# Side-chain replacements in a minibinder against an MpsC domain protein

The target was a Na+-translocating membrane potential-generating system MpsC domain-containing protein from Paenibacillaceae.

Target sequence: MMIAKGNEMTELKKLLSRFYNEVNKEIYGFGVNQLKISIEDNIIHFLVKHQRIVALKALELRHASTKLAVDHALHSEFKLRFLEKVEAETDLKVVSILRDYDPSTEWASTLAILE

Starting binder: DEDEEDEDELIALFAARLAAIQRNGGDPNELIVLLGELLQFVFPPAPSGDPSLRRIYREITSREHLEDLAETLTFDDIVQLIEFLLRLGRRRAQ

Here is the predicted structure of the unmutated complex.
Amino acid sequence: MMIAKGNEMTELKKLLSRFYNEVNKEIYGFGVNQLKISIEDNIIHFLVKHQRIVALKALELRHASTKLAVDHALHSEFKLRFLEKVEAETDLKVVSILRDYDPSTEWASTLAILE
Amino acid sequence: DEDEEDEDELIALFAARLAAIQRNGGDPNELIVLLGELLQFVFPPAPSGDPSLRRIYREITSREHLEDLAETLTFDDIVQLIEFLLRLGRRRAQ
Repeated sequence: MMIAKGNEMTELKKLLSRFYNEVNKEIYGFGVNQLKISIEDNIIHFLVKHQRIVALKALELRHASTKLAVDHALHSEFKLRFLEKVEAETDLKVVSILRDYDPSTEWASTLAILE
Repeated sequence: DEDEEDEDELIALFAARLAAIQRNGGDPNELIVLLGELLQFVFPPAPSGDPSLRRIYREITSREHLEDLAETLTFDDIVQLIEFLLRLGRRRAQ
């Protein structure tokens, strides 16, 4: 089979997609509904849609400090578990992971910056 | 790794307490006590690093904050929050 760099990119995106879904299931209890992976130069971007946790929305009413702590712990834990999978199964060297989630629209953006 | 195994055992004990509370009539006082203990487990009051995180973690693990949660969240909200915190606290989730 003569499939050059297109196949290698496709396989990398499949692997990264599996990592993202696994970590999402570990933390949220479910995988993602949509996932698009874009790779340009030293940047990998994950554009994701996944269900929110209703209990976290309830914290927005009168518990901003709890929501901030939970969001921070969630993002920190996602980054750690995702990085562990990347480092275990790829040669990628990740310098930074930036992530945000908008629960009102259920969209998330995760940006991995490589060396 | 012995620290991860100890934390997994504690998470399993927290999960068993939640199940027991729900099986035994859902006493809201027992649920709030469980939430408070789990919050201290997931957000220890003196985390390393960012000083603003230390302040926030100290606030959310305080008795005053726990009483405020008990006043404003429903039983089902607290159950869902506990279930989420159990997932967040579990290391190398499977």

All structures and binding changes described here were computed predictions, and none was measured.

## Trial 1: L81N

Leu81, in the binder's fifth helix, lay lightly against target Ala55, Leu56 and Leu59. In the model, L81N appeared to leave the binder far worse at binding than the starting design, which remained the template. No reliable bound arrangement emerged, perhaps because a polar amide suited these nonpolar surroundings poorly.

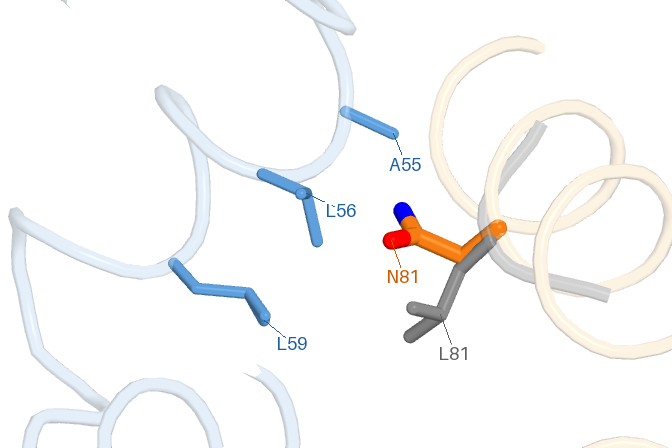
L81N overlaid on the earlier pose beside target Ala55, Leu56 and Leu59, with the old side chain gray, the new one orange and target residues blue. Only one of the repeated predictions is pictured each time, with dashes for its possible hydrogen bonds; the discussion ignores those that don't recur across predictions.

## Trial 2: L53A and R90K

Both replacements fell in binder loops, where Leu53 rested on target His72 and the backbone of Arg90 hydrogen-bonded to target Arg81. The variant was predicted to bind about as well as the template and was not retained. Ala53 lost the histidine contact, while Lys90 kept the backbone bond. Binder Arg91 gained a salt bridge to target Glu77, possibly offsetting this loss and the separation of binder Ile56 and Tyr57 from target Ala69.

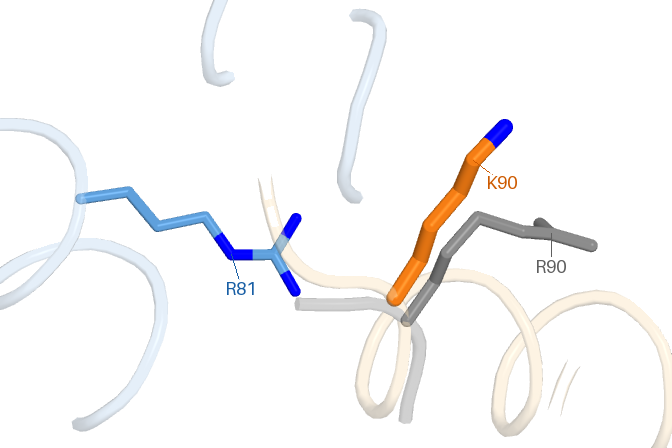
R90K with target Arg81.

## Trial 3: R90K

Here R90K was made alone, at the residue whose backbone bonded to target Arg81. Predicted binding was essentially unchanged, and the template stood. Lys90 only grazed Arg81, and binder Ile56 left target Ala69, suggesting that neither contact was critical.

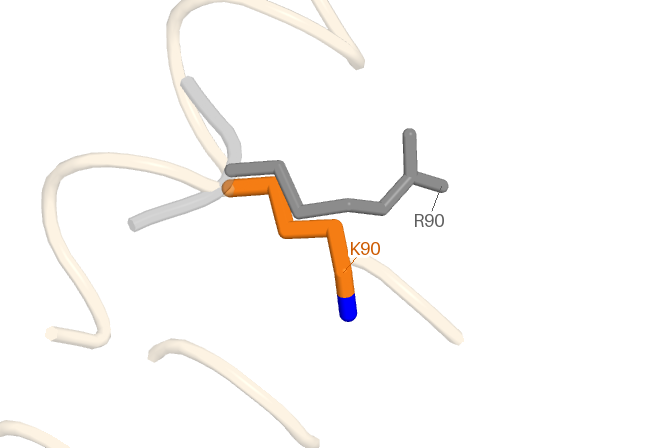
R90K, with no target residue near enough to be drawn.

## Trial 4: F84W

Phe84, in the binder's fifth helix, sat against a hydrophobic patch formed by target Ile27, Ile53, Leu56, Val70 and Leu74. F84W lowered the predicted affinity and was discarded. The model could not place the variant with confidence; the larger indole ring may have overfilled the site.

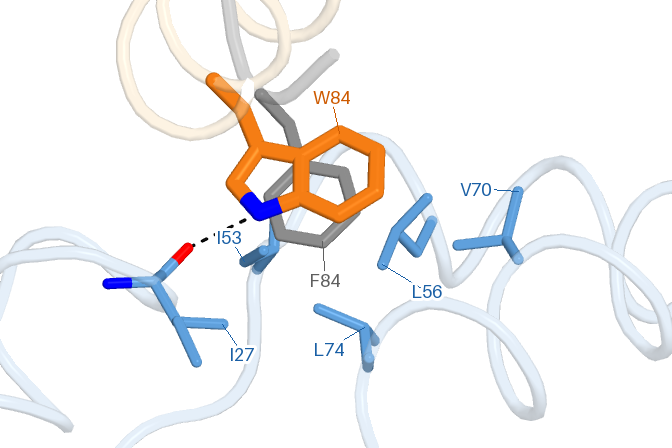
F84W with target Ile27, Ile53, Leu56, Val70 and Leu74.

## Trial 5: I56L

Ile56, in the binder's third helix, contacted target Ala69. In the model, I56L appeared to leave binding no better or worse, and it was not adopted. Leucine reached target Ser65 and Leu68 as well as Ala69, while binder Gln80 lost its packing against target Ala55. This surface seemed to accept either aliphatic isomer.

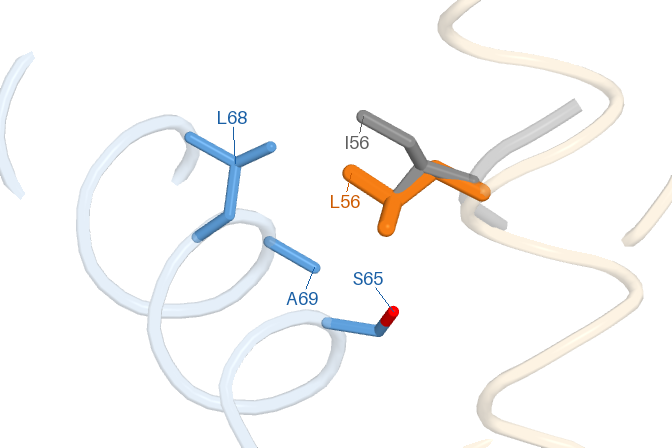
I56L with target Ser65, Leu68 and Ala69.

## Trial 6: F84Y and R87A

Binder Phe84 occupied the hydrophobic patch. One turn along, Arg87 lay across target Ile27, Tyr28 and Gly29, its backbone bonded to target Arg81. The variant was predicted to be a far weaker binder than the template and was rejected. It had no dependable docked position. A hydroxyl crowding the patch, the loss of arginine's long side chain, or both could have been responsible.

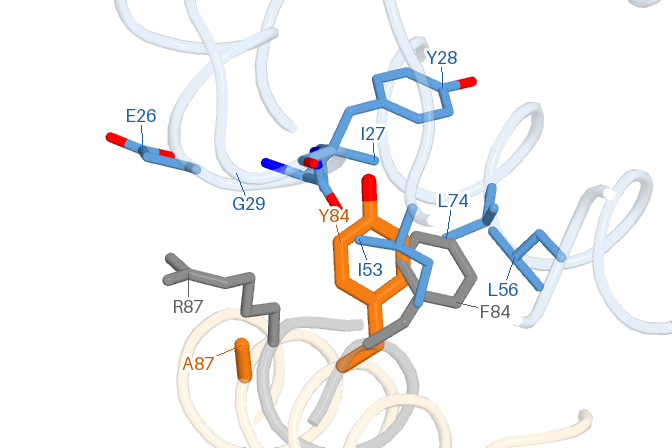
F84Y and R87A with target residues including Ile27, Tyr28, Gly29 and Ile53.

## Trial 7: F84L

This replacement exchanged the binder's aromatic ring on the hydrophobic patch for a smaller aliphatic group. Predicted binding improved greatly, and the variant became the template. Leu84 gave up target Ile27 but kept Ile53, Leu56, Val70 and Leu74. Binder Leu73 now met target Leu59 and binder Arg91 paired with target Glu77, although binder Ile56 left target Ala69. Given the tryptophan result, reduced bulk probably let the helix seat more comfortably.

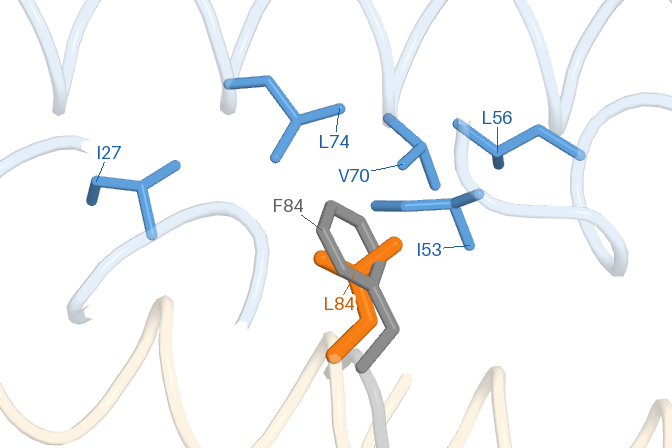
F84L with target Ile27, Ile53, Leu56, Val70 and Leu74.

## Trial 8: E71I and L73R

Glu71, in the binder's fourth helix, had no persistent target contact, whereas Leu73, in the following loop, covered target Ala58 and Leu59. Together the replacements sharply lowered predicted affinity and were discarded. Ile71 remained unengaged, and Arg73 traded the packing for a hydrogen bond to the Ala58 backbone. Binder Arg87 lost its bonds to the backbone of target Ile27 and Tyr28, and binder Arg91 lost its salt bridge. Placing a charge on a nonpolar surface was a plausible cause, though it was not tested alone.

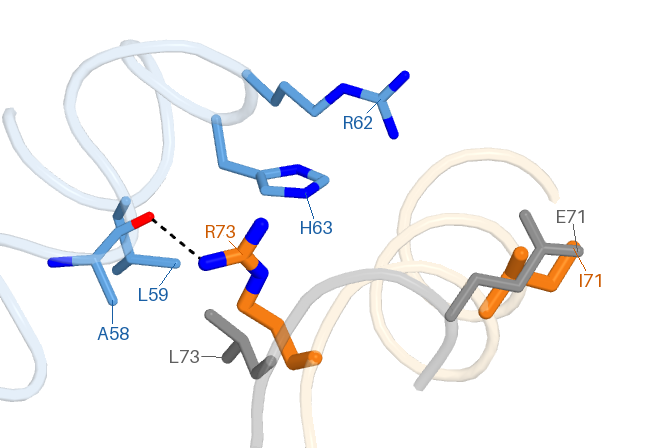
L73R and E71I with target Ala58, Leu59, Arg62 and His63.

## Trial 9: D77E

Asp77, in the binder's fifth helix, brushed target Ala55 and Ala58. In the model, D77E appeared to make little difference to binding, so the template was kept. The longer glutamate settled against Ala58, evidently adding little.

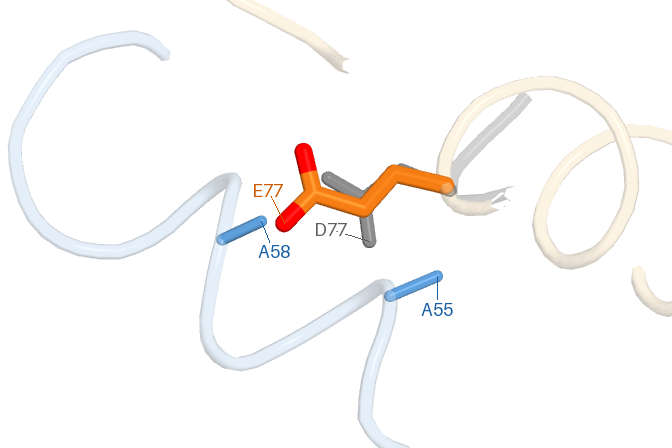
D77E with target Ala55 and Ala58.

## Trial 10: I60R, H65Q and D68N

Binder Ile60 rested on target Ser65 and Thr66. In the fourth helix, binder His65 and Asp68 both touched target His63, with His65 also hydrogen-bonded to target Thr66 and Asp68 salt-bridged to target Arg62. The variant was predicted to bind more weakly than the template and was dropped.

Arg60 made no lasting contact, Gln65 kept only the Thr66 bond, and Asn68 kept only His63. Binder Glu71 took over the pairing with Arg62, but binder Glu59 lost its bond to Ser65 and binder Leu73 left its site. The lost packing may have outweighed the gains, although no single replacement could be blamed.

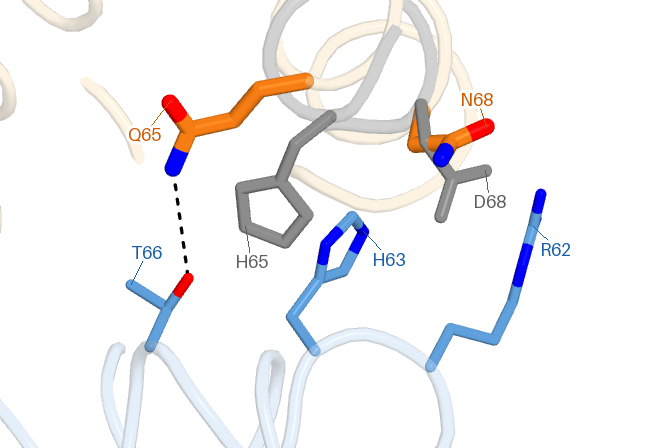
D68N and H65Q with target Arg62, His63 and Thr66.

## Trial 11: I60V and L73H

Binder Ile60 contacted target Ser65 and Thr66, and binder Leu73 contacted target Ala58 and Leu59. Predicted binding was greatly reduced, and neither replacement was kept. The model found no convincing complex. Shortening one side chain while making the other a polar ring may have weakened both contacts at once.

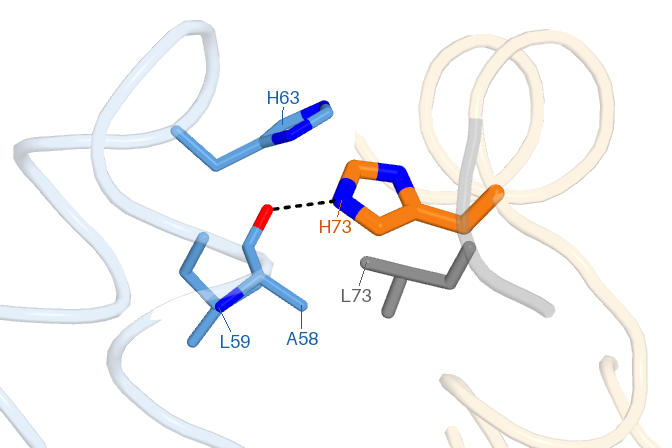
L73H with target Ala58, Leu59 and His63.

## Trial 12: I56V and L73Y

Binder Ile56 now lay against target Ser65, and Leu73 still covered target Ala58 and Leu59. This pair lowered predicted affinity steeply and was rejected. The binder's placement was uncertain. All three variants lacking Leu73 had fared badly, suggesting a preference for a compact aliphatic group there, though each carried a second replacement.

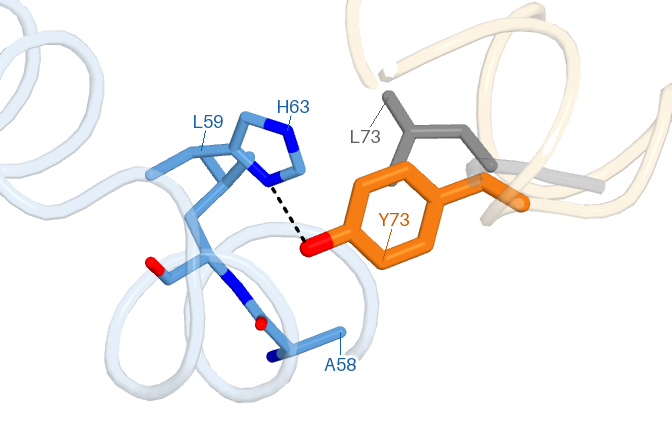
L73Y with target Ala58, Leu59 and His63.

## Trial 13: F43A, L69M and R87Y

Phe43, in a binder loop, covered target Ala69, Val70 and Ala73, and binder Leu69 touched target His63. Binder Arg87 lay along target Glu26, Ile27 and Gly29 and bonded to the backbone of target Ile27 and Tyr28. In the model, these replacements appeared to leave binding far worse, and they were discarded.

Ala43 lost contact, while Met69 extended to target Thr66. Tyr87 touched Glu26 and Ile27 and bonded to the Glu26 backbone, but arginine's hydrogen bonds were gone. Binder Leu84 also left Val70, and the Arg91 salt bridge disappeared. Removing the phenyl ring, the guanidinium group or both probably contributed.

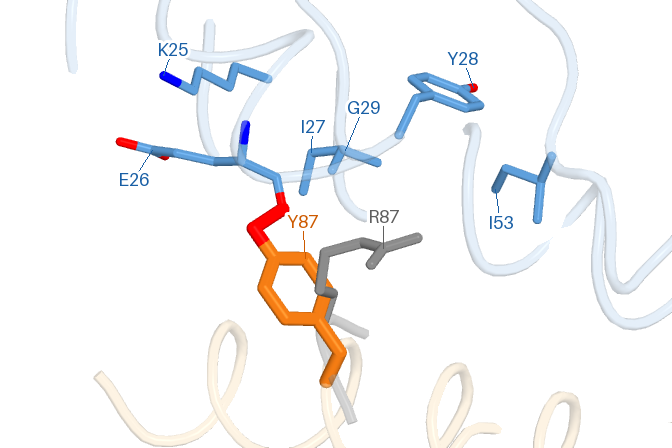
R87Y with target residues including Glu26, Ile27, Tyr28 and Gly29.

## Trial 14: T72D and R90N

Thr72, in the binder's fourth helix, hydrogen-bonded to target His63, while binder Arg90 only skimmed target Arg81. The variant was predicted to be the stronger binder and became the template. Asp72 kept the hydrogen bond, packed against His63 and target Arg62, and formed a salt bridge with the latter. Asn90 remained marginal. Binder Leu81 gained target Leu59, and binder Asp68 left His63. The new charge pair offered a likely explanation, although T72D was not tested separately.

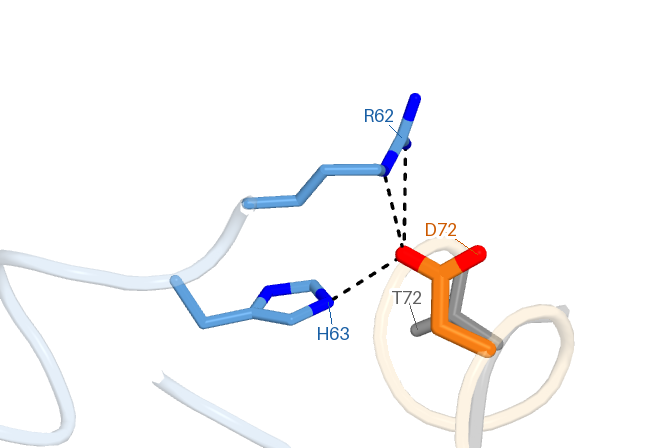
T72D with target Arg62 and His63.

## Trial 15: I56R

In this template, binder Ile56 made only glancing contact with target Ser65 and Leu68. Predicted binding after I56R was reduced, so isoleucine stayed. Arg56 leaned on Leu68, and the backbone of binder Leu88 gained a bond to target Arg81. These contacts did not explain the decline, though the new charge lacked an acidic partner.

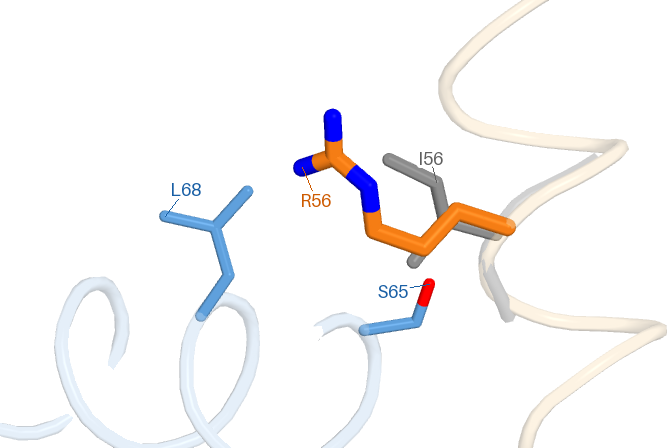
I56R with target Ser65 and Leu68.

## Trial 16: E2A, L53M and L84Q

Binder Glu2, in the first helix, and Leu53 had no stable target contact, while Leu84 sat on target Ile53, Leu56, Val70 and Leu74. The combination raised predicted affinity and was carried forward. Ala2 stayed out of contact, and Met53 reached target His72. Gln84 retained only Ile53 from the patch but hydrogen-bonded to the backbone of target Ile27. Binder Gln80 gained a bond to the backbone of target Val54, while binder Leu81 left target Leu59. A slender polar side chain thus seemed acceptable at position 84 when it found a partner, but the gain could not be assigned to one replacement.

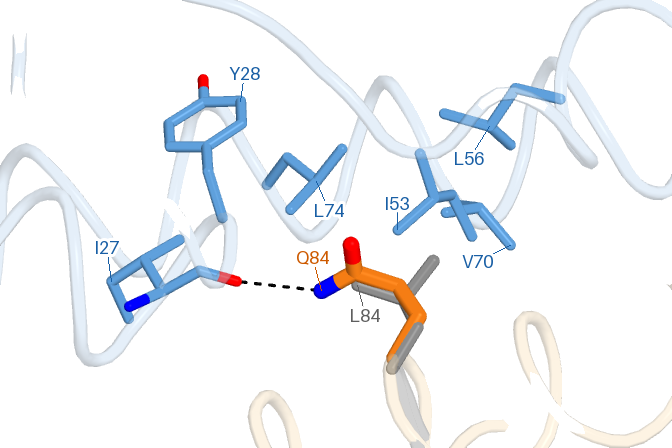
L84Q with target Ile27, Tyr28, Ile53, Leu56, Val70 and Leu74.

## What the predictions favored

The design from Trial 16 was the best overall, with a confidently modelled interface and far stronger predicted binding than the start. It carried E2A, L53M, T72D, F84Q and R90N.

Final binder: DADEEDEDELIALFAARLAAIQRNGGDPNELIVLLGELLQFVFPPAPSGDPSMRRIYREITSREHLEDLAEDLTFDDIVQLIEQLLRLGNRRAQ

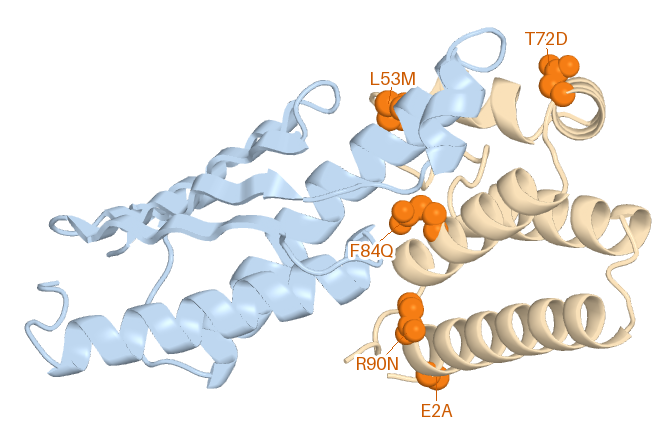
The final complex, with the target pale blue, the binder pale orange and side chains differing from the start as orange spheres.

The clearest preference was at binder position 84, where the predictions favored a modest, nonaromatic side chain: leucine on the hydrophobic patch or, in combination with other replacements, glutamine bonded to the target backbone. Nearby, they favored leucine at binder position 81 and, less certainly, arginine at 87 along the target segment from Glu26 to Gly29.

Evidence from combined replacements supported nonpolar packing by binder Phe43 over target Ala69, Val70 and Ala73, by binder Ile60 against target Ser65 and Thr66, and by binder Leu73 on target Ala58 and Leu59. It also favored an acid at binder position 72, facing target Arg62 and His63. Conservative replacements were tolerated at binder positions 56, 77 and 90.

The predictions argued against large aromatics at binder position 84, asparagine at 81 and arginine at 56, and more tentatively against charged or aromatic residues at 73.